The target was the Two component regulator three Y domain-containing protein from Oscillospiraceae.

Target sequence: MDITSDIYVENEPVLKNLEIWMETNKNVILINRPEIQHKETDKNLFWYVTKNGEFSKCFQAYSKTWTNFLTFADKGDYTVTLVTDYDEATGECTSISNTIEYTIE

Starting minibinder: GPVYSDEDYQEAREAYEEAVAELGEEADGPPSFSELSREDQRVLAAIVVAFRNDERLSPSTIAALESSPNFLIKEAAIRVFRRRMRRRRQ

The predicted pose of the binder on its target:
Amino acid sequence: MDITSDIYVENEPVLKNLEIWMETNKNVILINRPEIQHKETDKNLFWYVTKNGEFSKCFQAYSKTWTNFLTFADKGDYTVTLVTDYDEATGECTSISNTIEYTIE
Amino acid sequence: GPVYSDEDYQEAREAYEEAVAELGEEADGPPSFSELSREDQRVLAAIVVAFRNDERLSPSTIAALESSPNFLIKEAAIRVFRRRMRRRRQ
């Protein structure tokens, strides 16, 4: 019995230390993520957002870019991180990127 | 409210259709630009004009963007923004 076939079936990418980055002007902030070539993995990434040190929202990163409009968003100190394995019931997730910090005054 | 030109709507259409082409599979059969509501088309035209003029989006435009279930409208807005950033650097 040859069991080496199990090794060749698992090919999900290792998600760790992905770079996300900010683009901004006086009206708009964009937070960007890379594309993940493995499509099932790419579809299961989430933007995890805190405001003033507390959970604000977490939602699927269908687009490779998320935006926050600086002119009308609530004032506060925000963080954004890309995560996987988000469990809505428990709030648990796994961080896979750096964290971007920005402030809306 | 504001009246937008045919050119404003054409730029909005182009940005939206590019978003559909790139990300449409994620949206599971997204509407074309012509199938969007008049309000959604107008929101995109407003974004085109605002970003062309380096102006802030109005509160109503932002509310419409944030309330829309169609993420491709936000993606179109991002594409309009990036087009203006590229032209500015040229």
């Amino acid at each position: 019995m040859d069991i080496t076939s199990d090794i060749y079936v698992e090919n999900e990418p290792v998600l760790k230390n992905l770079e996300i980055w900010m683009e901004t002007n006086k009206n708009v902030i964009l937070i960007n993520r890379p594309e993940i070539q493995h499509k099932e993995t790419d579809k299961n990434l989430f933007w995890y957002v805190t405001k003033n040190g507390e959970f604000s929202k977490c939602f699927q990163a269908y687009s490779k870019t998320w935006t926050n409009f600086l002119t009308f968003a609530d004032k506060g100190d925000y963080t954004v991180t890309l995560v996987t394995d988000y469990d809505e019931a428990t709030g648990e997730c796994t961080s896979i990127s750096n964290t971007i910090e920005y402030t809306i005054e | 409210g504001p009246v937008y030109s045919d050119e404003d709507y054409q730029e909005a259409r182009e940005a939206y259709e590019e978003a559909v082409a790139e990300l449409g599979e994620e949206a599971d059969g997204p509407p074309s630009f012509s199938e969007l509501s008049r309000e959604d088309q107008r929101v995109l035209a407003a974004i085109v004009v605002a970003f062309r003029n380096d102006e802030r989006l109005s509160p109503s435009t932002i509310a419409a963007l944030e309330s829309s279930p169609n993420f491709l409208i936000k993606e179109a807005a991002i594409r309009v923004f990036r087009r203006r950033m590229r032209r500015r650097r040229q």

All structures and effects reported here were computed, not measured.

The first step combined E26→N in binder helix 1 with P59→L in helix 3, replacing two residues without steady target contacts. The pair was a heavy loser for predicted binding, and the starting design was kept. No reliable bound arrangement emerged, and the contacts did not explain the loss.

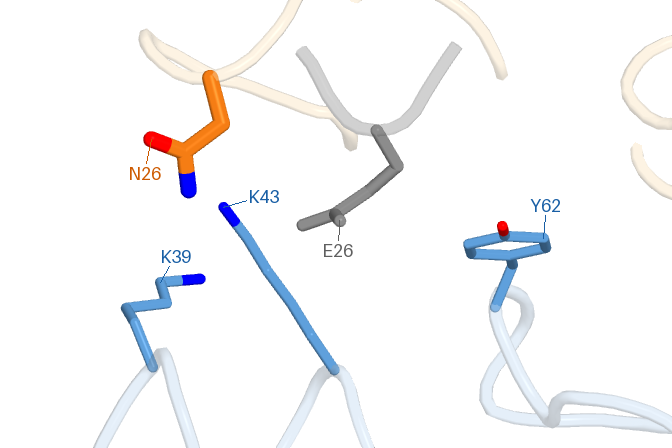
E26→N, overlaid on the earlier pose, with the old side chain gray, the new one orange and target K39, K43 and Y62 blue. Each close-up shows one of several predicted models, with close polar atoms joined by dashes; the discussion ignores those that don't recur across predictions.

Step 2 paired E22→Q in helix 1 with L57→V in the loop before helix 3. Neither original residue consistently touched the target. Under this variant, the modelled interaction was essentially unaffected, and the edits were not retained. The binder shifted: its V57 made a backbone hydrogen bond to target N27 and packed against V28, while Q22 grazed target T65. Binder R56 also reached target K26, and R89 formed a salt bridge with target E23, all without a clear net benefit.

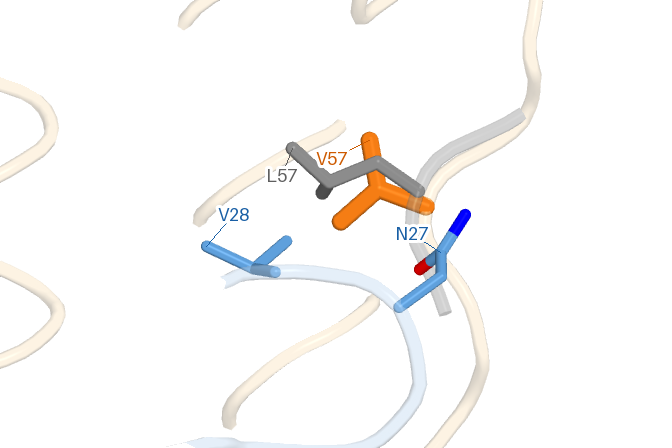
L57→V beside target N27 and V28, with the old binder overlaid on the new pose.

Step 3 made L57→Y in the loop and R82→T in helix 4, where the arginine formed a salt bridge with target E23 and a hydrogen bond to N32. Introducing them sharply lowered predicted binding and left the binder's placement uncertain. Short, uncharged threonine probably could not replace those polar contacts, although the tyrosine may also have contributed.

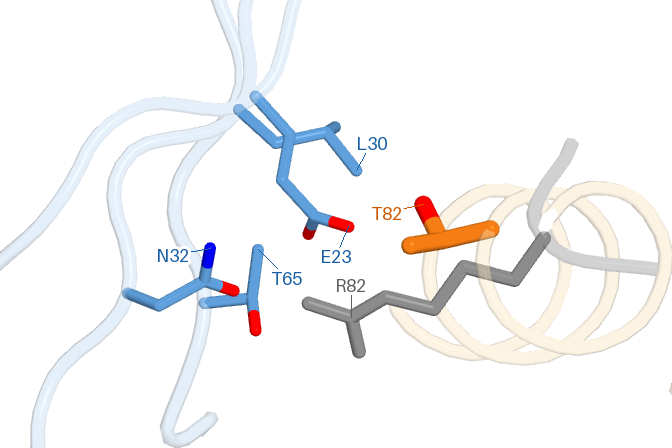
R82→T, overlaid on the earlier pose, with target E23, L30, N32 and T65.

Step 4 replaced the same arginine through R82→H, alongside P59→W at a position without steady contact. The pair was a loser for predicted binding and gave no dependable complex. Histidine is shorter than arginine and mostly neutral, so it was plausibly a poorer partner for target E23, but its effect was not isolated.

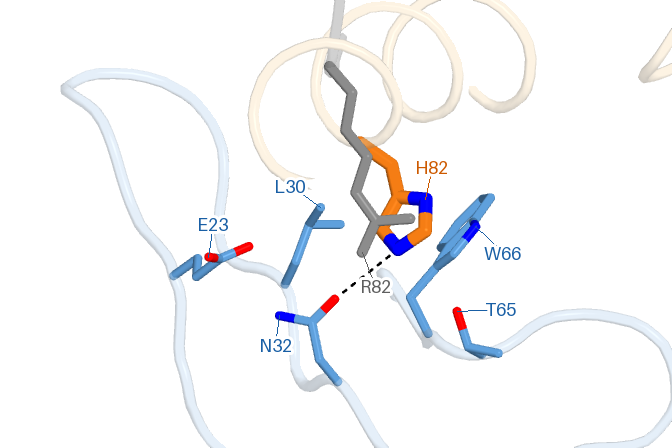
R82→H with target E23, L30, N32, T65 and W66.

Step 5 combined I62→W and F81→L. Binder I62 in helix 3 brushed target T71 and F72, while F81 in helix 4 rested on the target strand residues V28 and L30. Under this variant, the computed interaction was disfavoured, with no clear binding geometry. Leucine may have covered the hydrophobic patch less fully than the ring, or tryptophan may have crowded its neighbours.

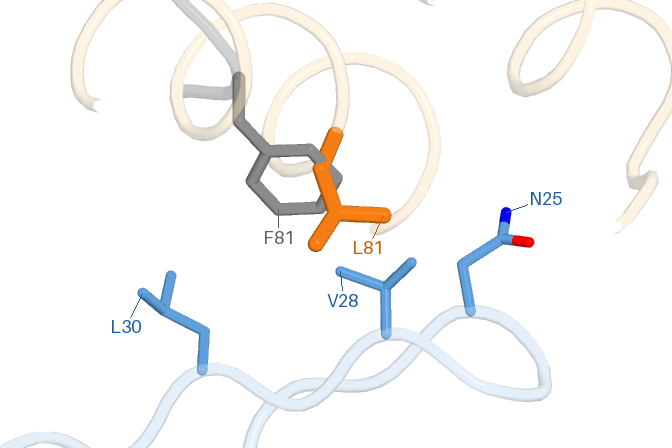
F81→L with target N25, V28 and L30.

In step 6, E55→H changed a loop residue that grazed target N27, and F81→S removed the ring from target V28 and L30. Introducing both greatly lowered predicted binding. New contacts could not be assigned, but small, polar serine would probably have left that patch uncovered.

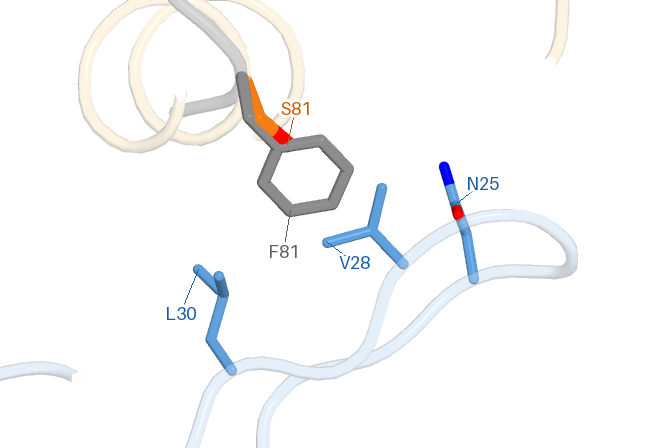
F81→S, overlaid on the earlier pose, with target N25, V28 and L30.

Step 7 made E26→L and L57→E, neither at a steady contact. This pair lost by a wide margin in predicted binding, and the binder had no well-defined position. A charge at 57, near hydrophobic target V28, may have been costly, though the contacts did not establish this.

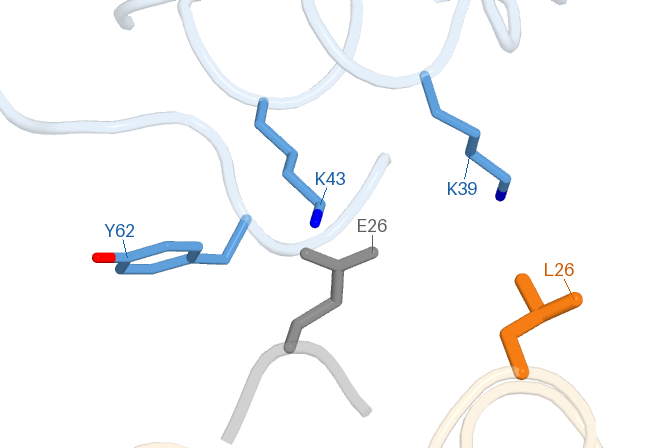
E26→L, overlaid on the earlier pose, with target K39, K43 and Y62.

Step 8 altered adjacent loop residues with R56→K and L57→F. Of the two, only R56 had a steady partner, target N27. The modelled interaction was disfavoured under this variant, and no trustworthy arrangement resulted. Since lysine preserved the charge, side-chain shape at either position was a likelier cause.

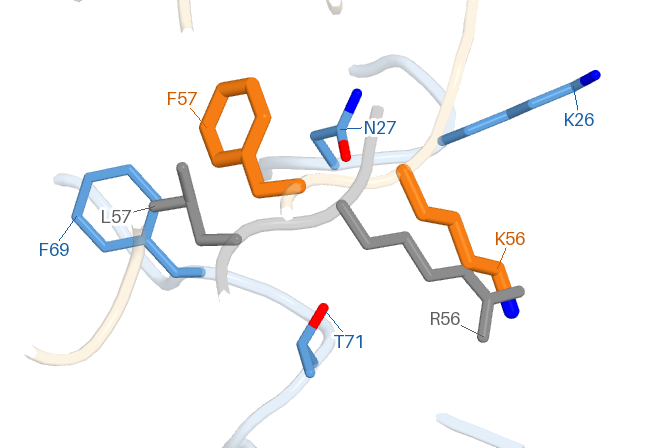
R56→K and L57→F with target K26, N27, F69 and T71.

Step 9 paired E22→D, at a position without steady contact, with E66→Q in helix 3, where the glutamate skimmed target F69. Introducing them lowered expected binding steeply and left the complex unresolved. The sparse original contacts did not explain so large an effect from conservative edits.

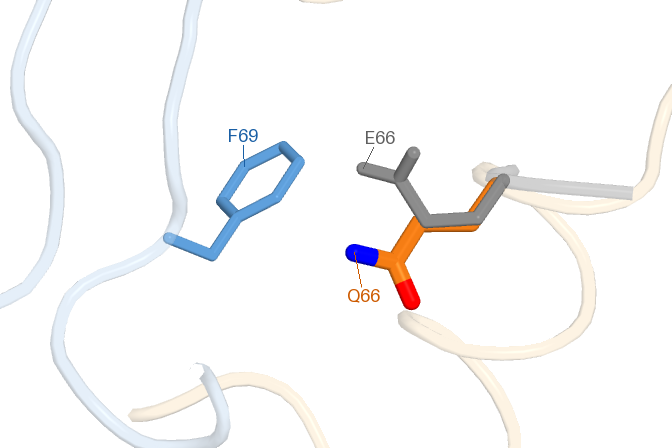
E66→Q, overlaid on the earlier pose, beside target F69.

Step 10 combined L57→F with E66→M, where the only original contact was the light one between binder E66 and target F69. The combination was a heavy loser for computed binding, with no reliable placement. Every variant with an aromatic residue at 57 had fared poorly, suggesting limited room, although each carried a second edit.

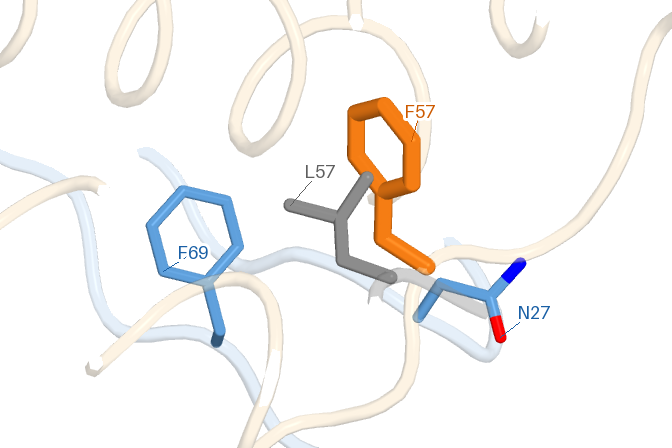
L57→F, overlaid on the earlier pose, with target N27 and F69.

Step 11 joined R56→L, at the residue lying against target N27, to E66→M beside target F69. Under this variant, interaction was predicted to be disfavoured. Without a dependable bound structure, the loss could not be traced to either new hydrophobic side chain.

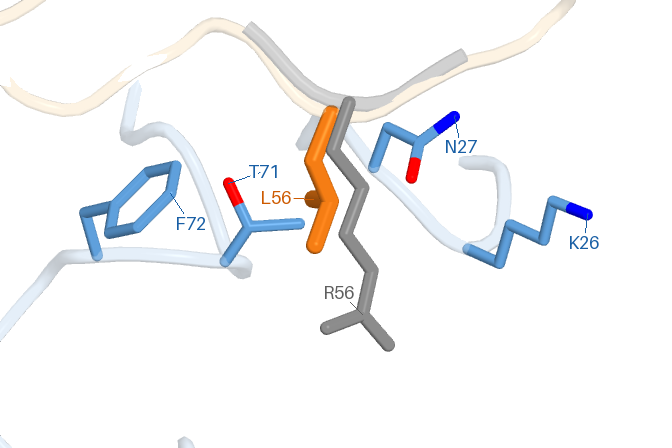
R56→L, overlaid on the earlier pose, with target K26, N27, T71 and F72.

Step 12 made E22→N, which removed no steady contact, and F81→D, which replaced the ring on target V28 and L30. Introducing them greatly reduced predicted binding and left the geometry uncertain. Burying a carboxylate against hydrophobic residues is costly, but the losses with leucine and serine suggested that the missing ring also mattered.

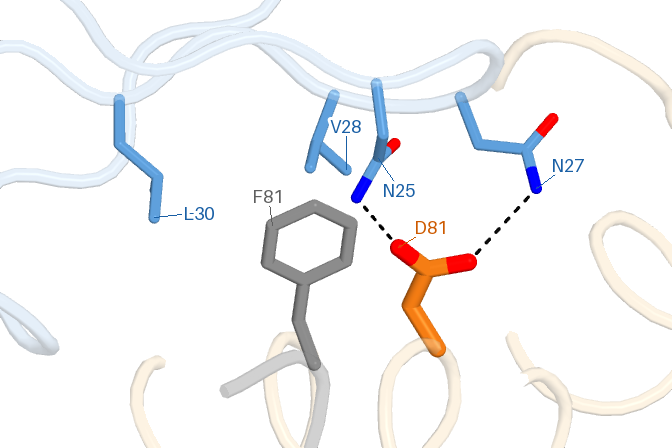
F81→D with target N25, N27, V28 and L30.

Step 13 combined E26→L with L65→Y. Binder E26 had no steady partner, whereas L65 in helix 3 packed against target F69. The pair was a loser for modelled binding, and the starting sequence remained the best design so far. No clear complex formed, possibly because tyrosine was too bulky for the leucine's place.

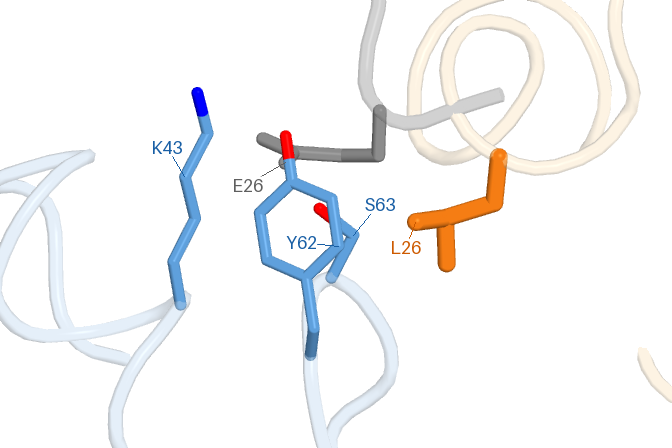
E26→L with target K43, Y62 and S63.

Step 14 paired E26→K, reversing a charge that had no steady partner, with R56→L next to target N27. Under this variant, the predicted interaction was favoured, and it became the best design so far. The binder shifted, with L56 packing against target K26 and N27. Binder L57 gained a backbone hydrogen bond to target N27 and contact with V28, and I62 reached target A73, while L65 left target F69.

Leucine may have helped the loop settle against the target, yet the same edit had been part of a loss in step 11. Binder K26 made no steady contact but could have acted through its charge, so neither edit alone could be credited. Both were carried forward.

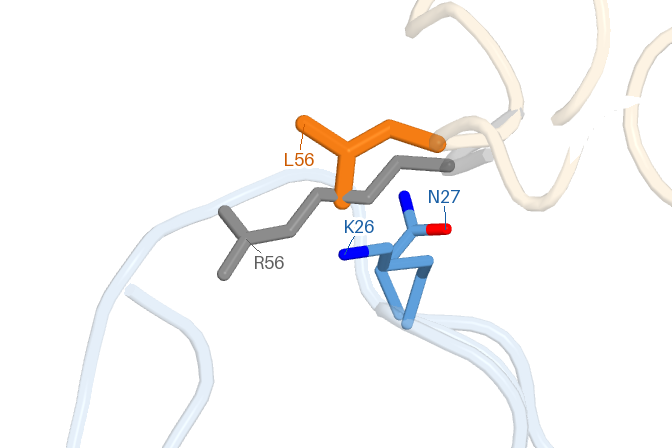
R56→L beside target K26 and N27, with the old binder overlaid on the new pose.

Step 15 made F71→M and R82→N in helix 4 of this new design, where F71 lay against target W66 and R82 against target L30. Introducing them sharply lowered predicted binding. M71 had no steady partner, and N82 only grazed target E23 and L30. Binder M85 gained target N25, but I62 lost target F72 and E75 lost its packing against target W66. Reduced packing at both edited sites probably contributed.

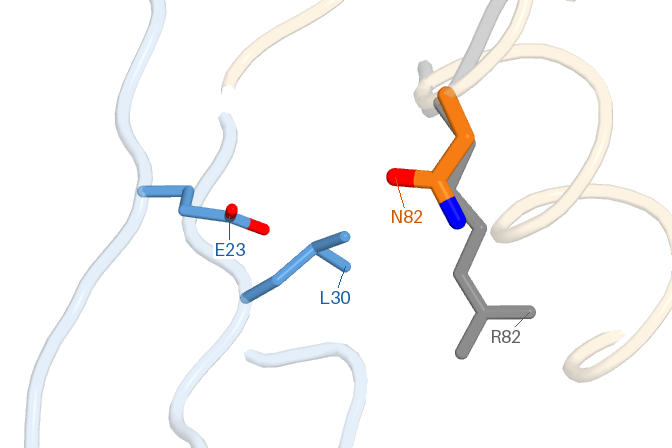
R82→N with target E23 and L30.

Step 16 combined D54→T, at a loop residue lightly touching target N25 and K26, with R82→K over target L30. The pair was a large loser for expected binding and yielded no reliable arrangement. A positive charge at 82 did not suffice here; arginine's broad hydrogen-bonding group, the acid near target K26, or both may have been needed.

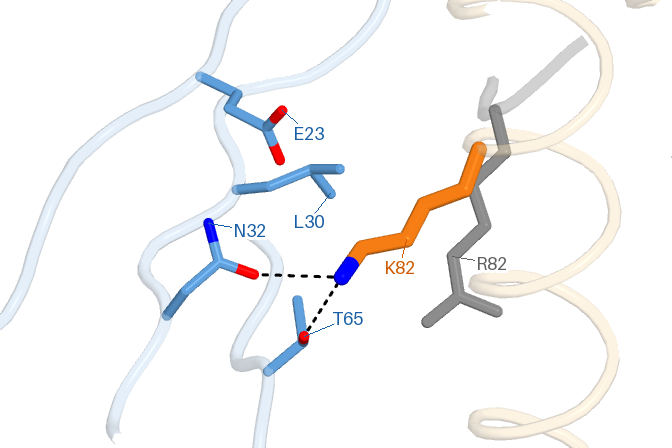
R82→K with target E23, L30, N32 and T65.

Step 17 lengthened that same loop residue through D54→E and added K74→V in helix 4, where the lysine lay against target W66. The computed interaction was strongly disfavoured under this variant, and its contacts were uncertain. Valine has less reach and suits helices less well than lysine, while glutamate may have misplaced the loop's charge.

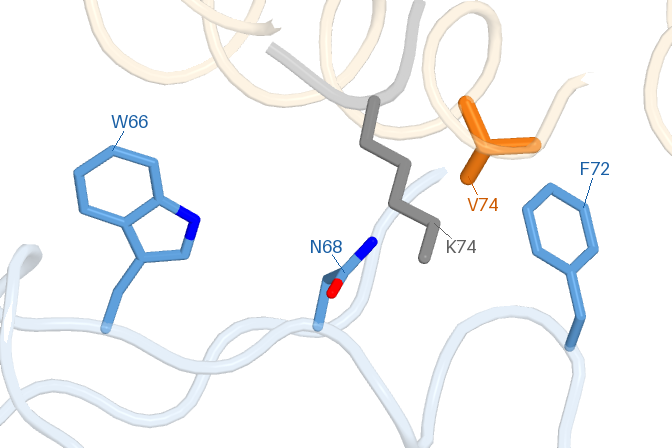
K74→V with target W66, N68 and F72.

Step 18, still building on step 14, made F71→W and R84→W in helix 4. F71 rested on target W66, and R84 had no steady contact. Introducing the tryptophans greatly raised predicted binding, and both were kept. Binder W71 and K26 now packed against target K64, D54 formed a salt bridge with target K26, and L57 reached target F69. Binder I62 lost target F72, K74 lost target W66, and E75 lost a hydrogen bond to the W66 backbone.

The larger ring at 71 may have suited the hydrocarbon stem of target K64. W84 had no steady target contact, but an indirect contribution could not be excluded.

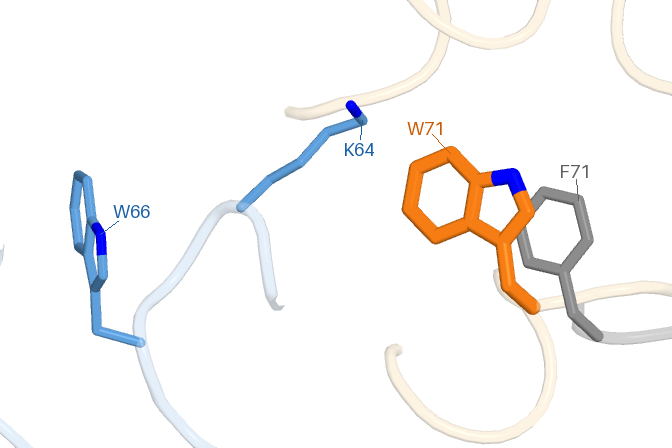
F71→W with target K64 and W66.

The best design overall carried E26→K, R56→L, F71→W and R84→W. It had a confidently modelled interface and was predicted to bind far better than the start.

Final sequence: GPVYSDEDYQEAREAYEEAVAELGEKADGPPSFSELSREDQRVLAAIVVAFRNDELLSPSTIAALESSPNWLIKEAAIRVFRRWMRRRRQ

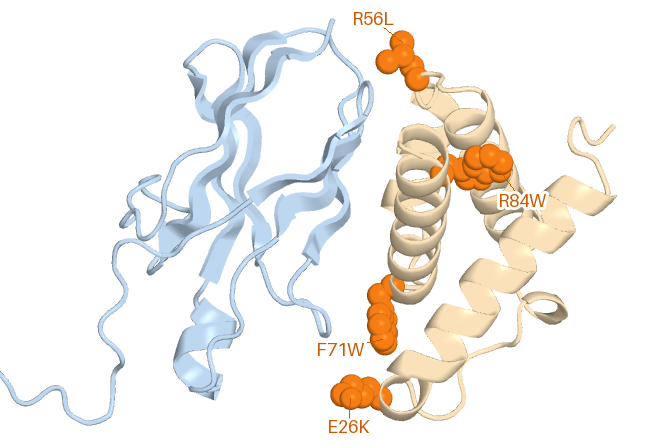
The final complex, with the target pale blue, the binder pale orange and the side chains that differ from the start as orange spheres.

Overall, the predictions favoured hydrophobic cover for the target strand residues V28, L30 and F69, supplied by binder F51, L57, L65, A77, I78 and the ring of F81, with I62 alongside on target T71 and A73. Around this core, they favoured arginine at 82 for target E23 and N32, and aspartate at 54 for target N25 and K26. The preferred design also placed leucine at 56 against target K26 and N27, and tryptophan at 71 and lysine at 26 against target K64.

The predictions disfavoured variants that replaced binder F81 or R82, put an aromatic or acidic residue at 57, enlarged 62 or 65, or altered D54, E66 or K74. Because every step changed two residues, these cautions rested on paired edits and were best supported at positions 57, 81 and 82, where several different replacements accompanied losses.